Scientist: A helix glutamate, charged amid alanines and leucines, marks this site on the gammaproteobacterial chaperone NapD.

The target is MPDCIQIASLLVHARPELLGAVKANLARLPHLELHQESPLGKLVVVLEAEQEEQILATLEAIHSLPGVLNAVLVYHETVEQPDAPQKPAADAPVGLAAGGTR

The starting nanobody, numbered sequentially rather than by antibody convention, is QVQLVETGGGLVQAGGSLRLSCAASGRTDSIVAMAWFRQAPGTEREFVALIFRSGTALYADSVKGRFVISRDNDKNMAYLQMNSLKSEDTAIYYCGALSLGSVLYYNRPEYYDYWGQGTQVTVSS

This is the structural model for those sequences.
Amino acid sequence: MPDCIQIASLLVHARPELLGAVKANLARLPHLELHQESPLGKLVVVLEAEQEEQILATLEAIHSLPGVLNAVLVYHETVEQPDAPQKPAADAPVGLAAGGTR
Amino acid sequence: QVQLVETGGGLVQAGGSLRLSCAASGRTDSIVAMAWFRQAPGTEREFVALIFRSGTALYADSVKGRFVISRDNDKNMAYLQMNSLKSEDTAIYYCGALSLGSVLYYNRPEYYDYWGQGTQVTVSS
């Protein structure tokens, strides 16, 4: 069991005409949730991973998807694992649900 | 379906170099990265290196600075340049193809659905 978990928010910019296909491919990624989207192709996804290298690997995979113009890390927090779990809320405002450090 | 074929293994003296090649064919458009793993007798298959279509590479700590992974996307080829070889590098080297759904587990061999037959690398002292 890892001592820490990584919570990352990624901004994905997709070609609007391929937005459905990009969303379908994003849904295949484990531990990744779509939190916001716009018809202009801006997507905010949140990743929970055990190691920072997994965030990099996920970013590289997303960047390689057909229809993805760019994918960047916009927020990253390392959360120490307590005896009990913590989670961010869907659609949560910045800061509260981003799983900030203690 | 993806087929992978490794070439370039052989016998080499410690301190020497060897270059492995992996050719991918079939439905390669679903593959986000190509990876090398190795397995010595009595051990589990261990991660060596991975390269994404973008050219970004990840390495196991044991090979950083000595091995270089590269790729040719037009030919669907991945290459592993192995320099400063040591006896502990002796193993069968396997090429693997990583699908999108397994990307978090890029260093875990059980998450790879496609493997080559392997190529033996033997480093003599």

How do they meet?

Colleague: Every structure and binding effect here is computed, not measured. That target glutamate, Glu60, hydrogen-bonds to Ser54 and Thr56 in the binder's CDR2, while binder Phe52 lies against it and target Ala57. From CDR3, Leu100, Val103 and Leu104 cover a target patch including Leu29, Pro30 and Ala61. Binder Tyr105 hydrogen-bonds to target His31, and binder Tyr106 rests on target Glu53 and Ala57.

Scientist: Is binding preserved, improved or reduced with glutamine in place of the binder's Tyr106?

Colleague: Reduced, by prediction. Glutamine only grazes target Glu53, Gln54 and Ala57, and binder Leu100 loses target Asn25. A flexible amide probably cannot supply the ring's broad packing surface.

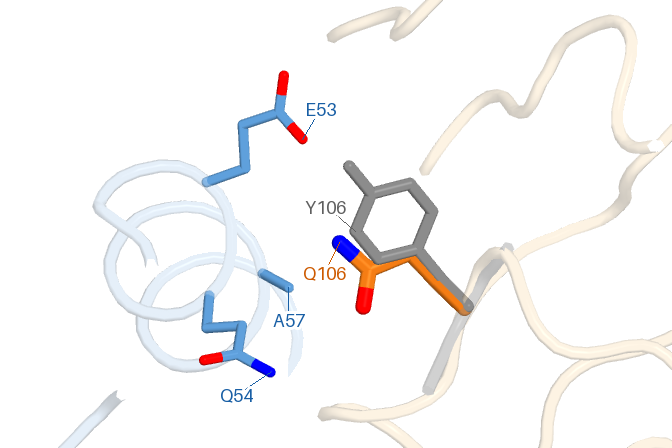
Glutamine in place of Tyr106 near target Glu53, Gln54 and Ala57, with the old binder overlaid on the new pose, old side chain gray, new orange and target blue. Each close-up shows one of several predicted models, with close polar atoms joined by dashes; only those that persist from model to model count as bonds in the text.

Scientist: Would phenylalanine in place of Tyr105, with alanine in place of Tyr106, leave the nanobody binding any differently?

Colleague: Yes, far more weakly in the prediction. No reliable pose emerges. The mutant lacks both the hydroxyl for bonding to target His31 and the ring covering target Ala57, so the blame cannot be divided.

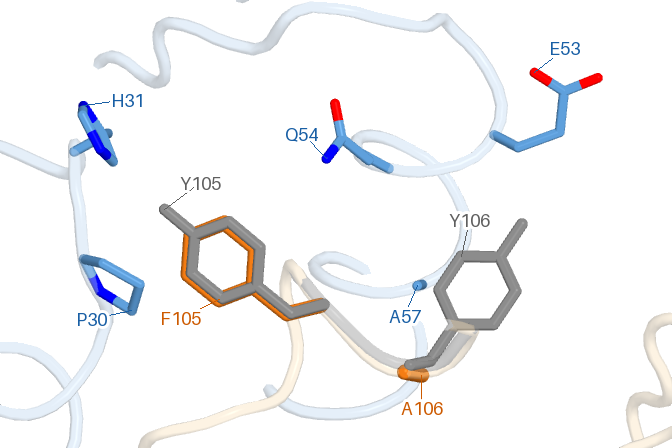
Phenylalanine in place of Tyr105 and alanine in place of Tyr106, overlaid on the earlier pose near target His31, Glu53 and Ala57.

Scientist: Could alanine in place of Gly101, with phenylalanine in place of Tyr105, cost the binder some grip?

Colleague: No, the predicted grip tightens, making this the running best. Alanine brushes target Arg28 and Pro30 as glycine does, while phenylalanine trades the hydrogen bond to target His31 for a light touch on Pro30. These contacts don't explain the gain.

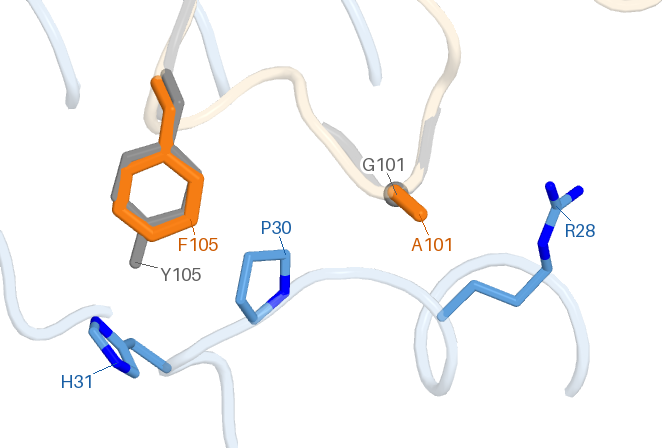
Alanine in place of Gly101 and phenylalanine in place of Tyr105, near target Arg28, Pro30 and His31.

Scientist: Suppose I claim the binder improves with tryptophan in place of Phe52, tyrosine in place of Leu100 and tyrosine in place of Phe105. Agree or disagree?

Colleague: Agree, it is predicted to bind better, and all three replacements carry forward. Tyr100 keeps target Leu29 and Leu65, exchanges Asn25 and Arg28 for Ala61, and hydrogen-bonds to Ser64. A hydroxyl-tipped ring plausibly suits this greasy patch with a polar edge. Trp52 still covers target Ala57 and Glu60, the restored Tyr105 skims target His31 and Gln54, and binder Val103 gains target Pro30. No single replacement can take the credit.

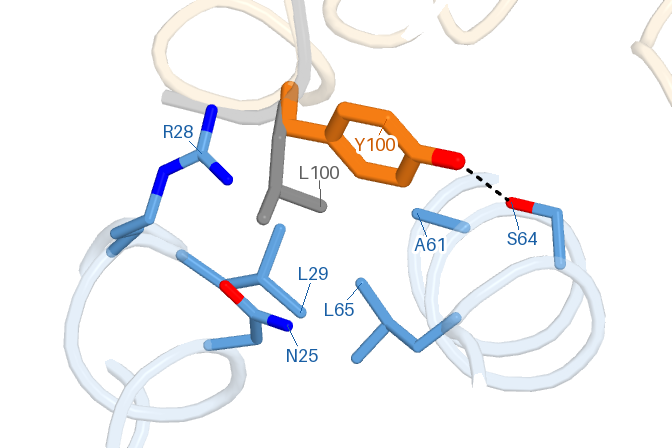
Tyrosine in place of Leu100, near target Leu29, Ala61, Ser64 and Leu65.

Scientist: True or false: a mutant with leucine in place of Val32 and serine in place of Tyr106 would outperform the running best.

Colleague: False, it is expected to underperform badly. Binder Val32, in CDR1, sits against target Ala61, and Tyr106 against target Ala57; their replacements make only glancing contact. Despite new contacts elsewhere, binder Tyr100 leaves target Ala61 and switches its hydrogen bond from Ser64 to Asn25, while binder Val103 loses target Ala57.

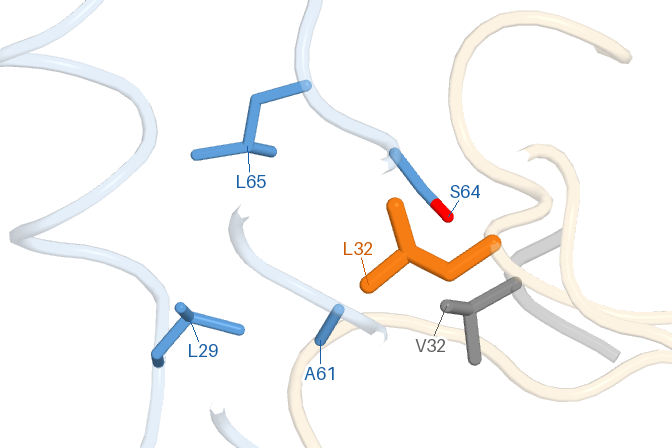
Leucine in place of Val32, near target Leu29, Ala61, Ser64 and Leu65.

Scientist: What's histidine in place of the binder's Tyr100 likely to do to binding?

Colleague: Likely diminish it sharply, with no dependable pose predicted. Smaller and more polar, histidine may be unable to cover target Leu29, Ala61 and Leu65 while reaching Ser64.

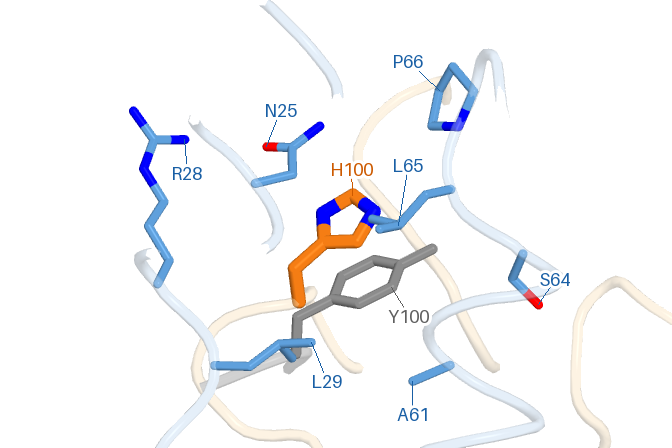
Histidine in place of Tyr100, near target Leu29, Ala61, Ser64 and Leu65.

Scientist: Is the nanobody's binding preserved, improved or reduced with serine in place of Tyr100 and phenylalanine in place of Leu104?

Colleague: Reduced, as modelled. Of tyrosine's target partners, serine keeps only Leu29. Phenylalanine adds target Leu47 and Ala49 but loses leucine's backbone hydrogen bond to Gln54. Binder Trp52 gains target Ala61, and binder Ser54 a backbone hydrogen bond to target Ser64, apparently without making up the losses.

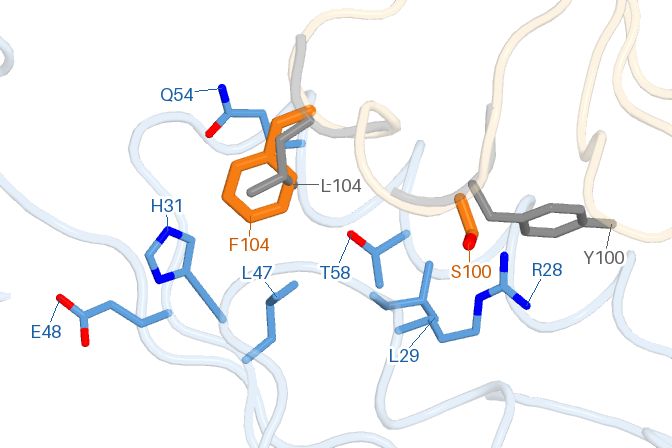
Serine in place of Tyr100 and phenylalanine in place of Leu104, near target Leu29, His31, Leu47 and Gln54.

Scientist: Would a mutant with arginine in place of Tyr106 bind any differently from the running best?

Colleague: Yes, much more weakly by prediction, and its pose is uncertain. Tyrosine lies on target Ala57, whose methyl group probably suits a flat ring better than a long, charged chain.

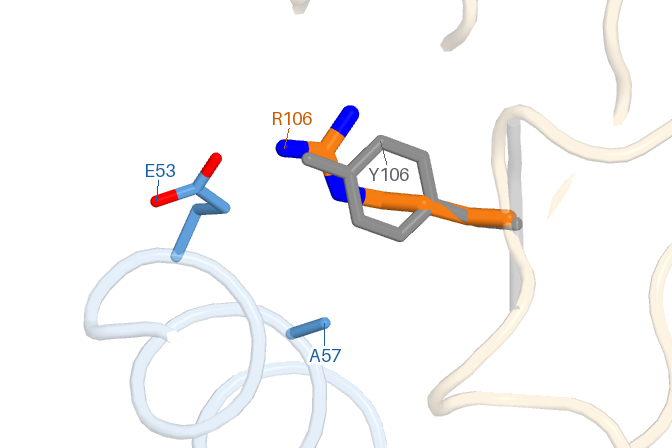
Arginine in place of Tyr106, near target Glu53 and Ala57.

Scientist: Could isoleucine in place of Val103, together with arginine in place of Tyr106, cost the binder some grip?

Colleague: Yes, the computed grip loosens greatly, leaving no trustworthy pose. Valine fits against target Pro30, Ala57 and Ala61. Isoleucine might crowd them, but arginine alone already fares very poorly, so isoleucine's effect is unknown.

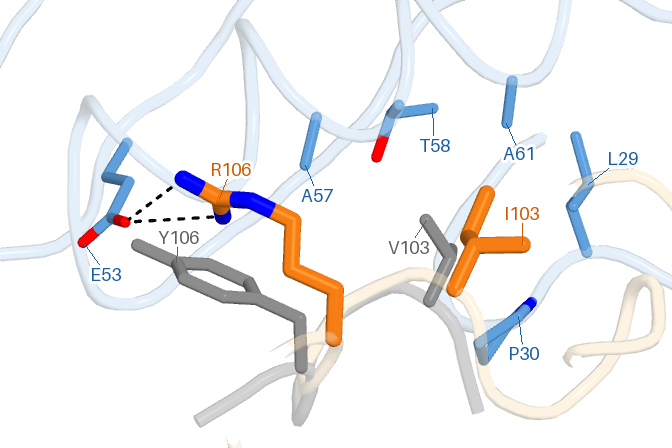
Isoleucine in place of Val103 and arginine in place of Tyr106, near target Pro30, Glu53, Ala57 and Ala61.

Scientist: Say tryptophan in place of Arg53 makes a better binder. Agree or disagree?

Colleague: Disagree; predicted binding is far worse. Either side chain rests on target Ser64, but that serine now makes a backbone hydrogen bond with binder Ser54 and loses its bond to binder Tyr100. The tyrosine also leaves target Ala61 for Asn25 and Arg28, suggesting that the bulky indole disturbs its seating.

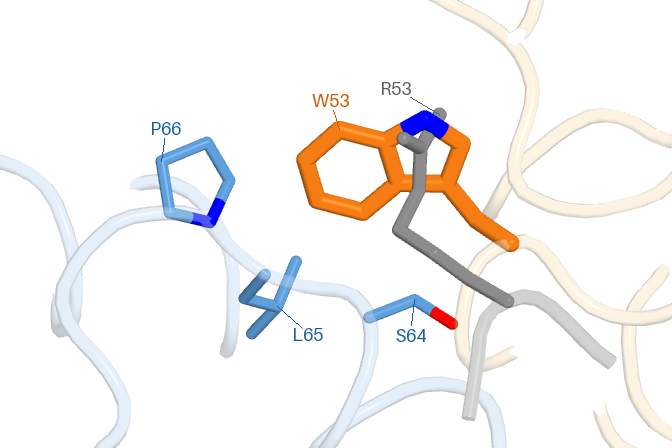
Tryptophan in place of Arg53, near target Ser64, Leu65 and Pro66.

Scientist: True or false: a mutant with methionine in place of Leu104 and histidine in place of Tyr106 would beat the running best.

Colleague: False, it is predicted to fall far short, with no convincing pose. Leucine nestles against target Pro30, His31 and Gln54. Flexible methionine may fit there less snugly, or histidine may cover target Ala57 poorly; this mutant cannot separate them.

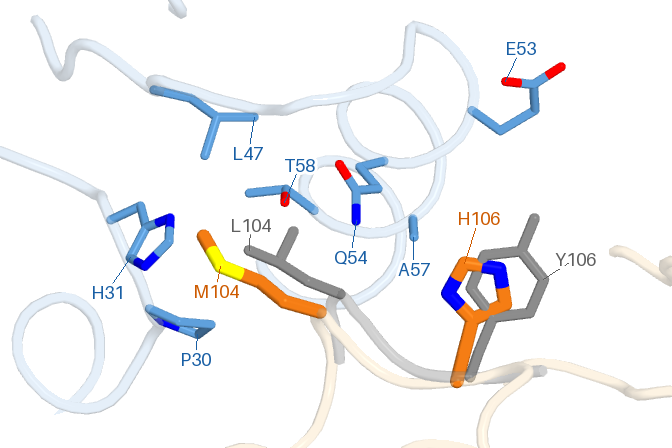
Methionine in place of Leu104 and histidine in place of Tyr106, overlaid on the earlier pose near target Pro30, His31, Gln54 and Ala57.

Scientist: What's histidine in place of the binder's Trp52 likely to do?

Colleague: Likely diminish binding severely; the prediction cannot place the binder with confidence. Tryptophan spans target Ala57 and Glu60, as the original phenylalanine does, so a larger, more hydrophobic ring than histidine's seems necessary.

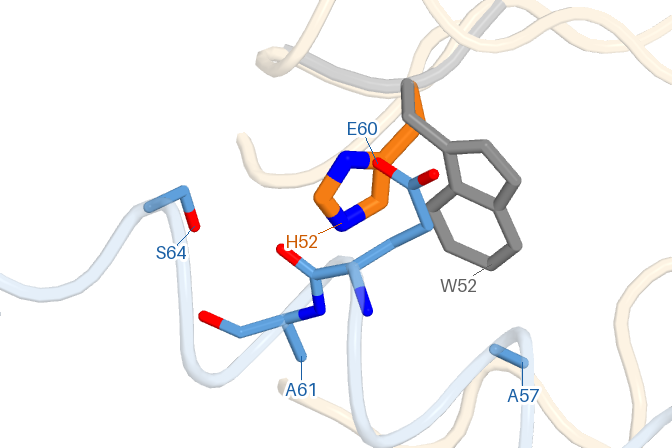
Histidine in place of Trp52, overlaid on the earlier pose near target Ala57, Glu60 and Ala61.

Scientist: Is binding preserved, improved or reduced with threonine in place of the binder's Ser54?

Colleague: Improved, by prediction, and this becomes the running best. Threonine keeps the hydrogen bond to target Glu60 and adds packing against His63 and Ser64. Its extra methyl probably fills space beside the helix without sacrificing the hydroxyl.

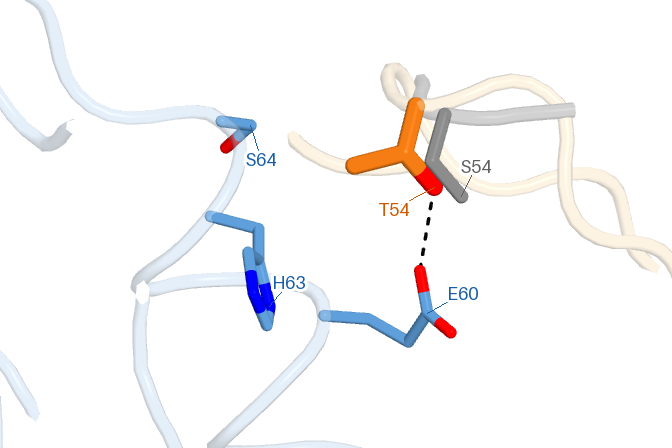
Threonine in place of Ser54, near target Glu60, His63 and Ser64.

Scientist: Would the nanobody bind differently with isoleucine in place of Val32, tryptophan in place of Tyr105 and tyrosine in place of Arg108?

Colleague: Yes, far more weakly as modelled, and the pose moves. Isoleucine keeps target Ala61, and tryptophan goes beyond Tyr105's faint contacts to lie on target Pro30 and Leu96. However, Tyr108 finds no lasting partner where arginine forms a salt bridge with target Glu50, and binder Thr54 loses target Ser64. The missing charge pair is a plausible cause, though not isolated.

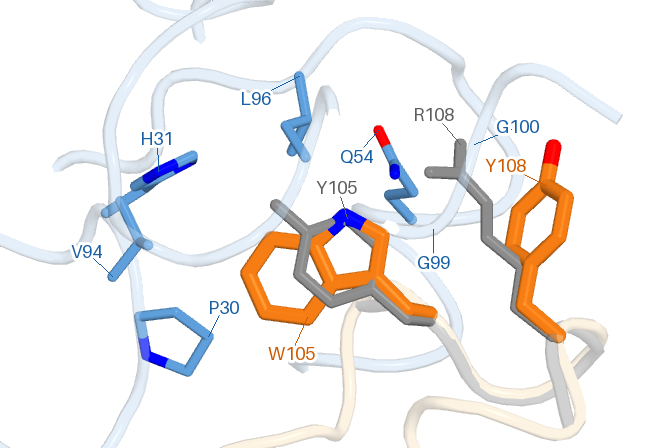
Tryptophan in place of Tyr105 and tyrosine in place of Arg108, with the old binder overlaid on the new pose near target Pro30, His31 and Leu96.

Scientist: Could phenylalanine in place of Tyr100, with arginine in place of Tyr106, cost the binder some grip?

Colleague: Yes, the predicted grip loosens greatly. Phenylalanine adds target Asn25, Leu26 and Ile62 but has no hydroxyl for Ser64. Arginine still meets target Ala57, yet the binder shifts, and its Leu104 loses target Pro30 and the backbone hydrogen bond to Gln54. Wider packing at one spot need not improve the whole interface.

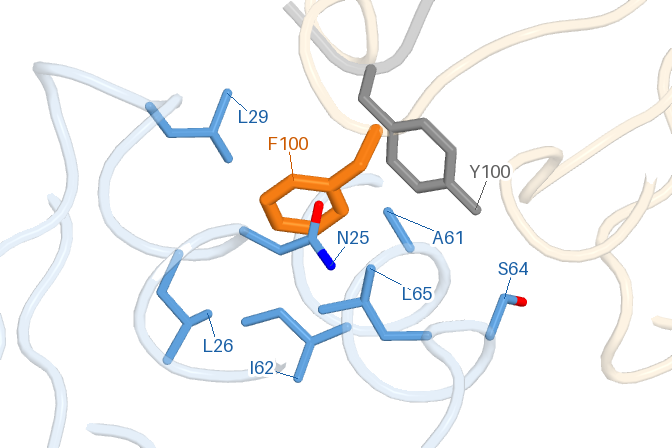
Phenylalanine in place of Tyr100, near target Leu26, Leu29, Ile62 and Ser64.

Scientist: Suppose valine in place of Tyr106 makes a better binder. Agree or disagree?

Colleague: Disagree; it is computed to bind far worse. Valine loses target Ala57 and finds nothing stable instead, while binder Tyr100 loses its hydrogen bond to target Ser64. Hydrophobicity without the ring's reach appears insufficient.

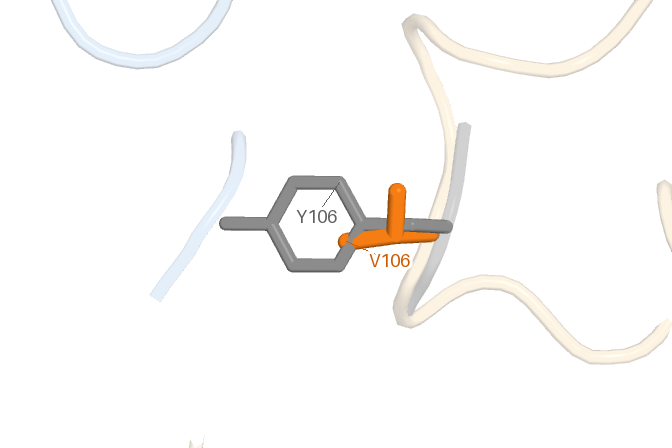
Valine in place of Tyr106, with the old binder overlaid on the new pose and no target residue close enough to draw.

Scientist: True or false: a mutant with alanine in place of Val32 would outperform the running best.

Colleague: False, it is expected to underperform. Alanine loses valine's contact with target Ala61, and binder Val103 comes off target Ala57. A lone methyl is probably too short.

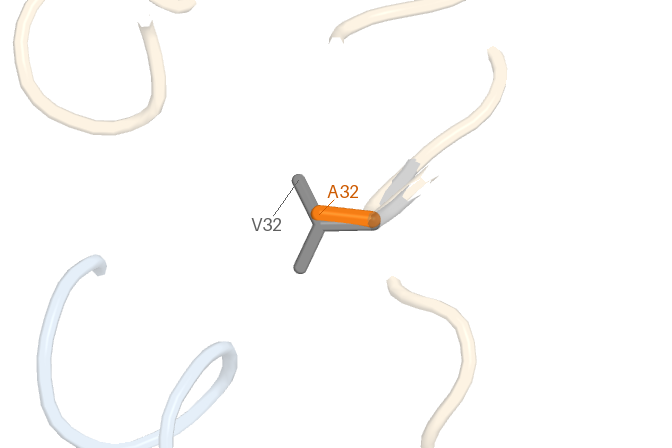
Alanine in place of Val32, with the old binder overlaid on the new pose and no target residue close enough to draw.

Scientist: Which design is best overall?

Colleague: The one carrying Trp52, Thr54, Tyr100 and Ala101, with Tyr105 restored. It is predicted to bind far better than the start, with a confidently modelled interface.

Its sequence is QVQLVETGGGLVQAGGSLRLSCAASGRTDSIVAMAWFRQAPGTEREFVALIWRTGTALYADSVKGRFVISRDNDKNMAYLQMNSLKSEDTAIYYCGALSYASVLYYNRPEYYDYWGQGTQVTVSS

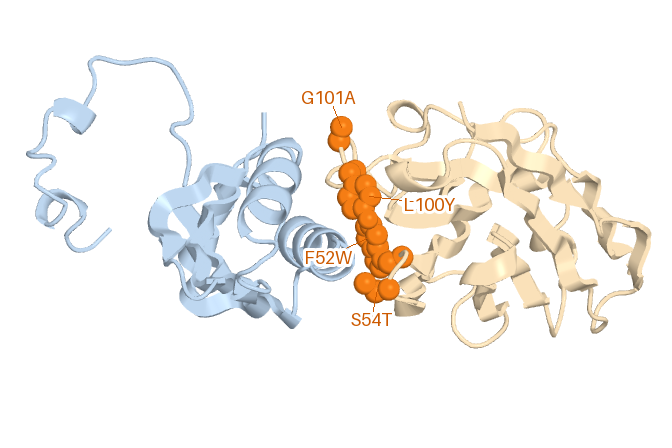
The final complex, with the target pale blue, the binder pale orange and side chains differing from the start as orange spheres.

Scientist: What does this target want from a binder?

Colleague: The predictions favor hydrophobic cover for target Ala57 and Ala61, edged with hydrogen bonds. In CDR2, that means a large hydrophobic ring at 52 and threonines at 54 and 56 for target Glu60. In CDR3, it means Tyr100 reaching target Ser64, Tyr106 over target Ala57, and Val103 and Leu104 against target Pro30. Binder Val32 and Arg53 are worth keeping, as is probably Arg108 opposite target Glu50, though positions 103, 104 and 108 change only alongside others.

The predictions disfavor histidine at binder positions 52 or 100, tryptophan at 53 and alanine at 32. Most consistently, they disfavor giving up binder Tyr106: every mutant without it fares worse.